The target was NrdI, the class Ib ribonucleoside-diphosphate reductase assembly flavoprotein from Bacillota.

Target sequence: MIKRRDENMLVVFYSETGNVATFVEKTGLETFEVVTGDETIDQPFVVVTPTTGDGEAPYELTLFLDEHKDYIRGVAASGDLAWGDSYGAAARVIAEEYDVPVIHVFELEGTDEDVTTFVDAVKAL

Starting nanobody, numbered sequentially along the chain: DVQLVESGGGSVQAGGSLRLSCAASGKTFVIKQRGWFRQAPGKEREGVAAGNTDSGKTYYADSVKGRFTVSLDNAENTVYLQMNSLKPEDTALYYCAAAFVAFDDWYIRTDYAYWGQGTQVTVSS

In silico complex, binder last:
Amino acid sequence: MIKRRDENMLVVFYSETGNVATFVEKTGLETFEVVTGDETIDQPFVVVTPTTGDGEAPYELTLFLDEHKDYIRGVAASGDLAWGDSYGAAARVIAEEYDVPVIHVFELEGTDEDVTTFVDAVKAL
Amino acid sequence: DVQLVESGGGSVQAGGSLRLSCAASGKTFVIKQRGWFRQAPGKEREGVAAGNTDSGKTYYADSVKGRFTVSLDNAENTVYLQMNSLKPEDTALYYCAAAFVAFDDWYIRTDYAYWGQGTQVTVSS
């Protein structure tokens, strides 16, 4: 089987406060925003999520992911480093639910180093 | 595309020692944590030890602390597990694993993206 060498991995994201939206724009990769959870796509993607106050992923995003299980390749999350145990929790919830790796965790909108690390991880998938 | 290959398993008498090795190849620069897990028949896979590739910090399960030592050779992309004072309850299939993110709660299976095929350790009384 010829492995598909996609020039860009699609980055699916949900953004509550704009932090995740800012982060994914910096990556330069193709992005797709989940708004309602009813959206559909037909290609592999990594997902970037905020972490809610409960340490969970947003509801709309989980609706979308449940309908796209076979396409998920990895997950990253924005969080707040001061939130110790909840830091990165949404990524780990998604990773466990869909059996995909956590590829990055970052604070707020992420630094330039966070962007580089995330893109490198995506390319290793 | 990271591959992990374990070696060093075998059979020993209680009180004996074994040294496991795990060589990584591919895009190893994305790996921030190397872990050792084990699975005994009829039990869940459990964390044994891990090391942060950047800081060199190491972690151990309470059941092996003082007996097992993990060491990292970043130049050779190899992680070792020195197992001393082995007990029959250490009998298991041992896996090495690698993660994109180094979490302090190092024992969570779904944080690890890459896994070896496992090497058997058998400790007889």
């Amino acid at each position: 089987m010829i492995k598909r060498r996609d020039e860009n991995m699609l980055v699916v994201f949900y953004s509550e406060t704009g932090n995740v939206a800012t982060f994914v724009e910096k990556t330069g990769l193709e992005t797709f925003e989940v708004v309602t959870g009813d959206e559909t796509i037909d290609q592999p993607f990594v997902v970037v999520t905020p972490t809610t106050g409960d340490g969970e992923a947003p509801y709309e995003l989980t609706l979308f992911l449940d309908e796209h299980k076979d396409y998920i390749r990895g997950v990253a999350a924005s969080g707040d480093l001061a939130w110790g145990d909840s830091y990165g929790a949404a990524a780990r919830v998604i990773a466990e639910e869909y059996d995909v790796p956590v590829i990055h965790v970052f604070e707020l909108e992420g630094t330039d180093e966070d962007v580089t690390t995330f893109v490198d991880a995506v390319k290793a998938l | 595309d990271v591959q992990l290959v374990e070696s060093g398993g075998g059979s020993v008498q209680a009180g004996g020692s074994l040294r496991l090795s795990c060589a990584a190849s591919g895009k190893t620069f994305v790996i921030k944590q190397r872990g050792w897990f084990r699975q005994a028949p009829g039990k869940e896979r459990e964390g044994v030890a891990a090391g942060n590739t950047d800081s060199g910090k190491t972690y151990y399960a309470d059941s092996v602390k003082g007996r097992f030592t993990v060491s990292l050779d970043n130049a050779e992309n190899t992680v070792y597990l020195q197992m001393n004072s082995l007990k029959p309850e250490d009998t298991a299939l041992y896996y090495c694993a690698a993660a994109f993110v180094a979490f302090d709660d190092w024992y969570i299976r779904t944080d690890y993206a890459y896994w070896g095929q496992g090497t058997q350790v058998t400790v007889s009384s």

All structures and binding effects here were predicted by computation, and experiments might show something different.

The predicted binding call for A113L with Y114L, both in CDR3, was a gain over the starting design. A113 had touched only target P101, whereas leucine reached a hydrophobic patch formed by target P101, I103, A121, A124 and L125. Y114L gave up a hydrogen bond to the backbone of target A124. The binder shifted, its D1 leaving target A124 and its K27 forming a salt bridge with target D120. Filling the patch probably outweighed the lost hydrogen bonds, though neither substitution was tested alone. This variant became the running best.

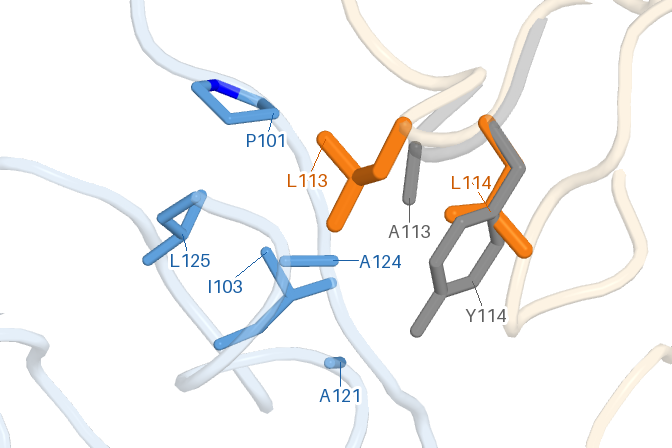
A113L and Y114L near target P101, I103, A121, A124 and L125, with old side chains gray, new ones orange and target residues blue. Each close-up shows one of several predicted models, with close polar atoms joined by dashes; the discussion ignores those that don't recur across predictions.

In the I108N and L114F variant, predicted binding was far weaker than in the running best. Before and after, these CDR3 positions only grazed target R92 and A124, respectively. The binder moved, however, breaking its K27 salt bridge and taking its F29 away from target E113 and T116. The local contacts did not explain that movement.

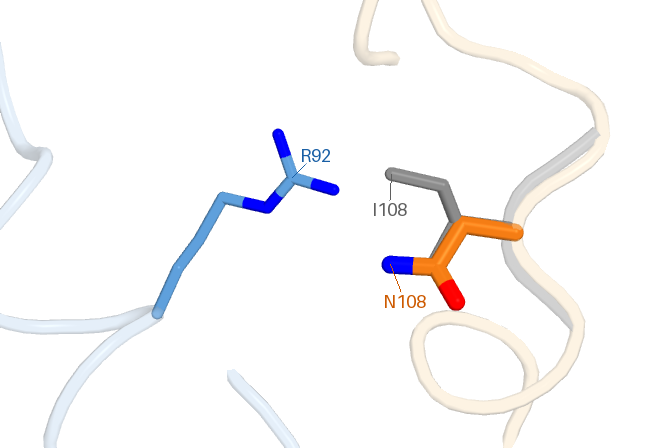
I108N beside target R92, with the old binder laid onto the new pose.

Computationally, the binder carrying K27D and D105P bound less well than the running best. In CDR1, K27D replaced the salt bridge to target D120 with two neighboring negative charges. In CDR3, D105P removed a salt bridge to target R92. Either electrostatic change could have contributed.

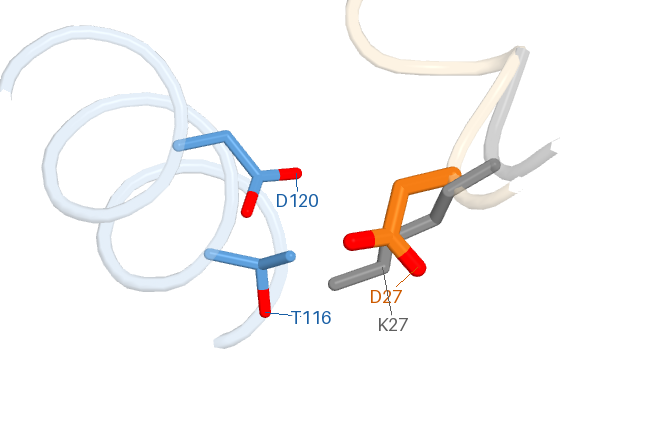
K27D beside target T116 and D120.

For V30I with L114M, predicted binding was sharply down. V30 in CDR1 had rested against the target helix at T116 and T117, while binder L114 had hardly engaged. The variant could not be placed reliably, so crowding of the helix by the larger isoleucine remained only a possibility.

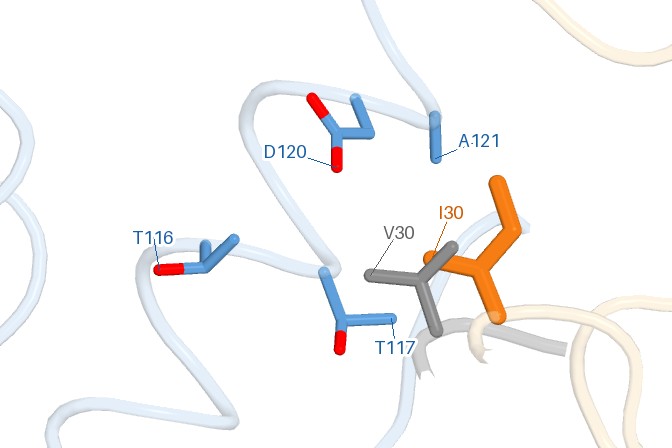
V30I near target T116, T117, D120 and A121.

K27H with L114I made modelled binding much weaker. Histidine, usually uncharged, offered target D120 a hydrogen bond in place of lysine's salt bridge and packing. Binder position 114 stayed marginal, but its neighbor L113 lost target L125, and binder F100 and V101 also lost some packing. The cost may have come from this wider loosening.

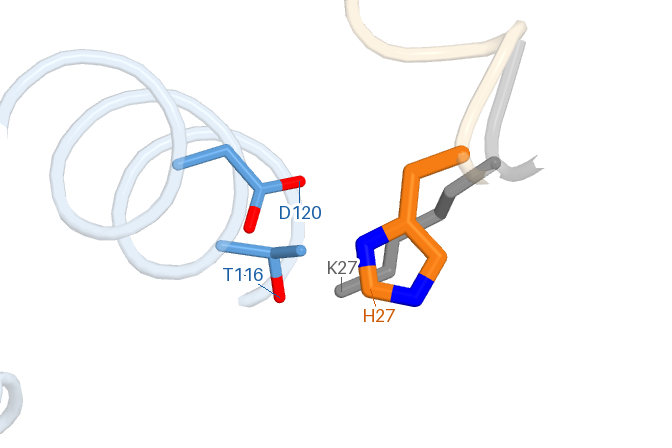
K27H beside target T116 and D120.

When I108V and D111Y were introduced into the running best, predicted binding declined steeply. D111 in CDR3 had made a salt bridge with target R92 and a hydrogen bond to the backbone of target V102. Tyrosine instead lay against R92 and hydrogen-bonded to target E96, which the new valine also touched. Binder R109 and T110 gained contacts, but binder K32 lost its salt bridge to target E113. The new interactions apparently could not replace those organized around the aspartate.

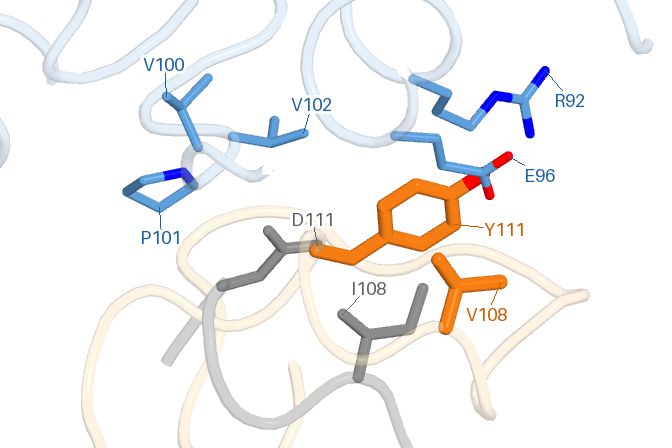
D111Y and I108V near target R92, E96 and V102.

The computed call for V101A with L113D was a large loss. V101 in CDR3 had lain along target residues V102 to V105, and binder L113 had filled the hydrophobic patch. No dependable pose emerged. Alanine offers less packing surface, and aspartate is costly to bury among nonpolar groups, so both were plausible causes.

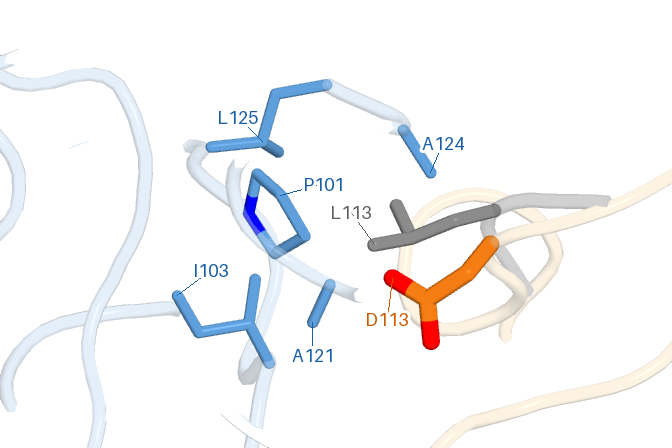
L113D laid onto the earlier pose, near target P101, I103, A121, A124 and L125.

In the F103I and L114M variant, predicted binding was about as strong as in the running best, which was retained. Isoleucine, like phenylalanine, only brushed target R92, and methionine made no lasting contact. This tolerance of L114M pointed toward V30I as the likelier problem in their earlier pairing.

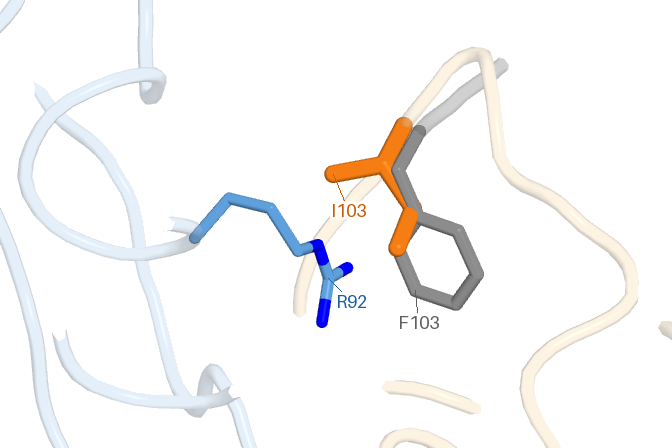
F103I beside target R92.

Computationally, the binder carrying D105N and D111A compared very unfavorably with the running best. Both aspartates had formed salt bridges with target R92, and D111 had also bonded to the target backbone. The neutral replacements yielded no reliable pose, suggesting that CDR3 needed a negative charge facing this arginine.

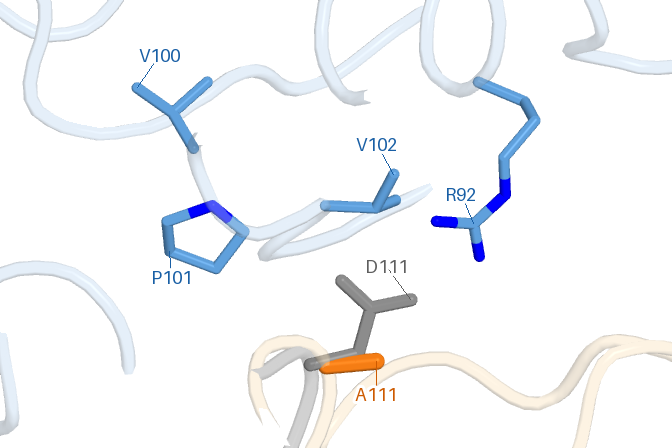
D111A laid onto the earlier pose, near target R92 and V102.

For F29D with D111S, the prediction was that binding went down. F29 in CDR1 had leaned on target E113 and T116, but aspartate found no stable partner on that acidic helix. Serine barely reached target V102 and kept neither of D111's polar bonds, while binder F100 lost its backbone hydrogen bond to target H104. New salt bridges to target R5 and D99 apparently did not compensate.

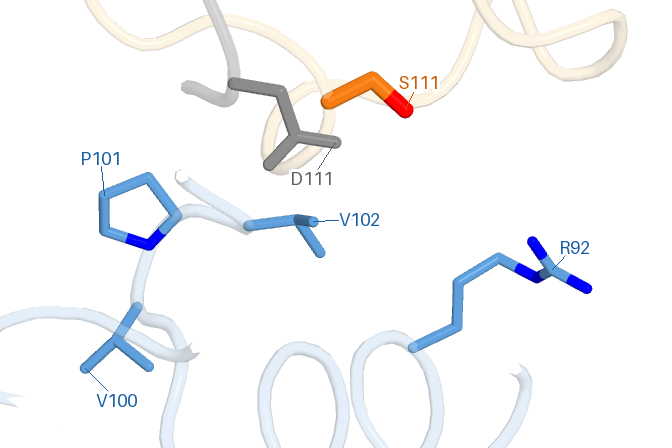
D111S near target R92, P101 and V102.

F29W with F100N made predicted binding far weaker. F100 in CDR3 had covered target T117, D120, A121 and A124 while its backbone bonded to target H104. The variant had no trustworthy pose. A small, polar asparagine would be unlikely to replace that aromatic surface, although the bulky tryptophan in CDR1 may also have interfered.

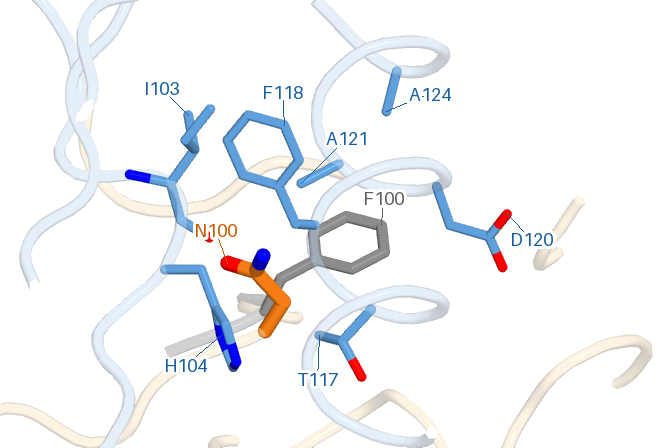
F100N laid onto the earlier pose, near target H104, T117, D120, A121 and A124.

When K27L and F103Q were introduced, predicted binding improved, and this variant became the running best. Glutamine hydrogen-bonded to target R92, which phenylalanine had only skimmed. Leucine made no steady contact, so the salt bridge from binder K27 to target D120 was dispensable here. Binder D105 no longer sat near the like charge of target E96, though binder D54 now approached target E113. A polar partner for the arginine was the likeliest benefit, but its effect was not isolated.

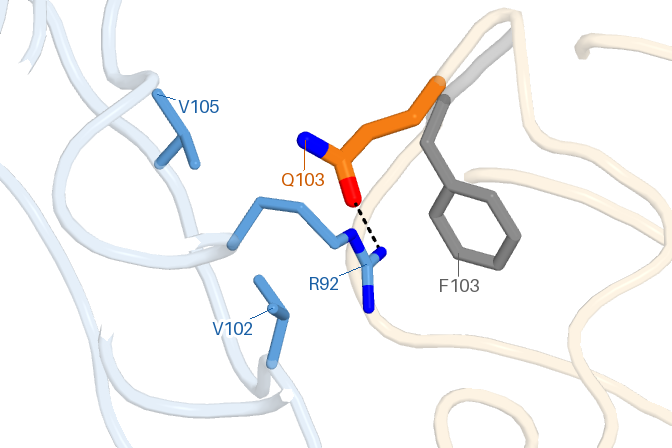
F103Q near target R92, V102 and V105.

The predicted call for F29I with L113Y was a large loss against the new running best. Binder F29 had by now no stable contact, and isoleucine only grazed target D120. Tyrosine kept target P101 and L125 but lost I103, A121 and A124. The binder shifted, its F100 moving onto the patch and its K32 losing target E113. Tyrosine was probably too bulky to sit where leucine had.

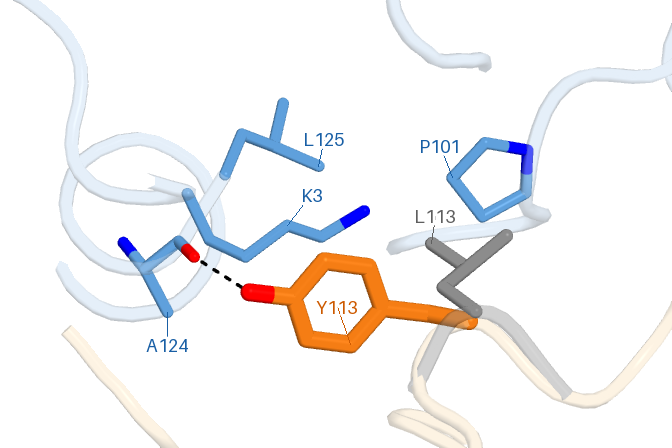
L113Y near target P101, A124 and L125, with the old binder laid onto the new pose.

In the F29Y and L113V variant, modelled binding was weaker than in the running best. Tyrosine added packing against target T117 and D120 and a hydrogen bond to the latter. The shorter valine, however, reached only target P101 and L125, and the pose again shifted at the expense of the binder's K32 salt bridge. The patch appeared to require leucine's reach and shape as well as its hydrophobicity.

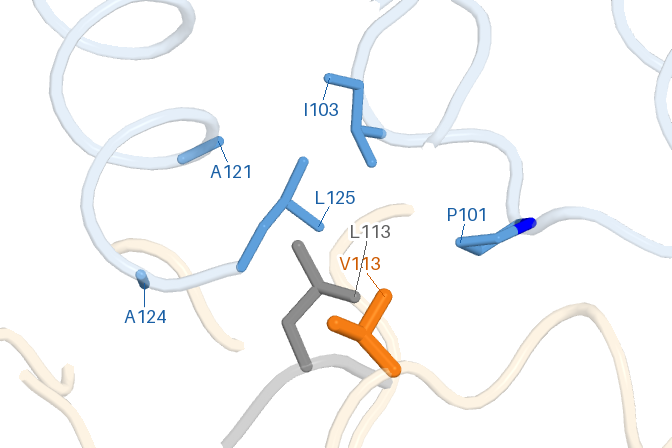
L113V near target P101, I103, A121, A124 and L125.

Computationally, the binder carrying Q103Y and D111E bound far less well than the running best. Both original residues had made polar bonds to target R92, and no reliable pose remained. Glutamate kept the charge, but its extra length may have prevented it from bridging R92 and the target's V102 backbone. Replacing glutamine with a large ring could also have been responsible.

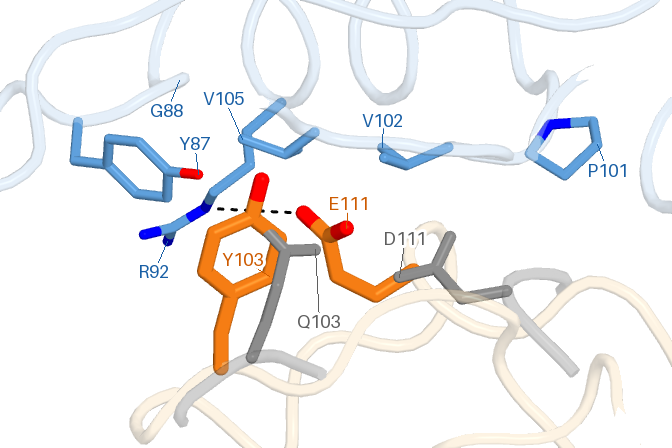
D111E and Q103Y near target R92, V102 and V105.

For V30I with T110S, computed binding was down by a wide margin. Isoleucine contacted target T117 and D120, where valine had met T116 and T117. Binder position 110 barely reached target P101 with either side chain. These small changes did not explain so large a loss, but both variants containing V30I had now fared badly, suggesting little room at that position.

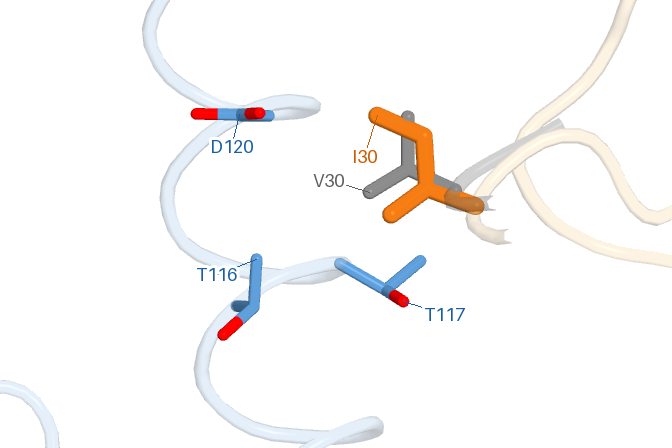
V30I beside target T116, T117 and D120.

V101P with D111F made predicted binding much weaker, and the variant could not be placed with confidence. Proline constrains the backbone and may have distorted the loop where valine had lain against target V102, H104 and V105. Phenylalanine could supply neither the aspartate's salt bridge to target R92 nor its side-chain hydrogen bond.

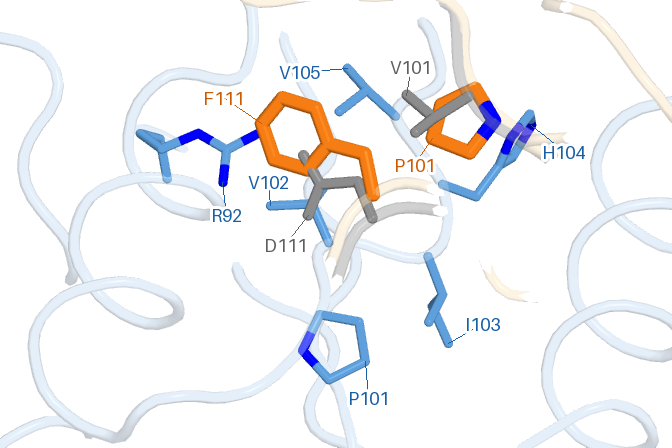
V101P and D111F laid onto the earlier pose, near target R92, V102, H104 and V105.

The best design overall carried K27L, F103Q, A113L and Y114L. It was predicted to bind far better than the starting nanobody, with a confidently modelled interface.

Final sequence: DVQLVESGGGSVQAGGSLRLSCAASGLTFVIKQRGWFRQAPGKEREGVAAGNTDSGKTYYADSVKGRFTVSLDNAENTVYLQMNSLKPEDTALYYCAAAFVAQDDWYIRTDYLLWGQGTQVTVSS

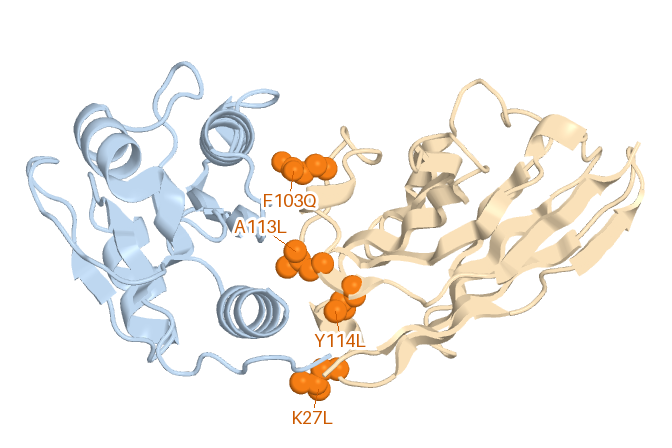
The final complex, with the target pale blue, the binder pale orange and the side chains that differ from the start as orange spheres.

The predictions favored a binder whose CDR3 combined hydrophobic packing with polar bonds to target R92. The packing came from leucine at binder position 113, in the patch of target P101, I103, A121, A124 and L125, from an aromatic F100 on the target helix, and from a compact V101 along the target strand. Facing R92, the preferred binder residues were a short, acidic D111 and a hydrogen-bonding Q103, with I108 packed alongside. In CDR1, a small V30 met target T116 and T117, and a positive K32 paired with target E113. Binder positions 27, 29 and 114 needed no firm target contact in the best design.

The predictions disfavored variants that replaced binder D111, even with glutamate, put a charged, aromatic or shorter residue at 113, enlarged V30, or gave up the packing of F100 or V101. Because substitutions always came in pairs, these preferences were inferences, best supported at 111 and 113, where losses recurred even when new contacts formed elsewhere.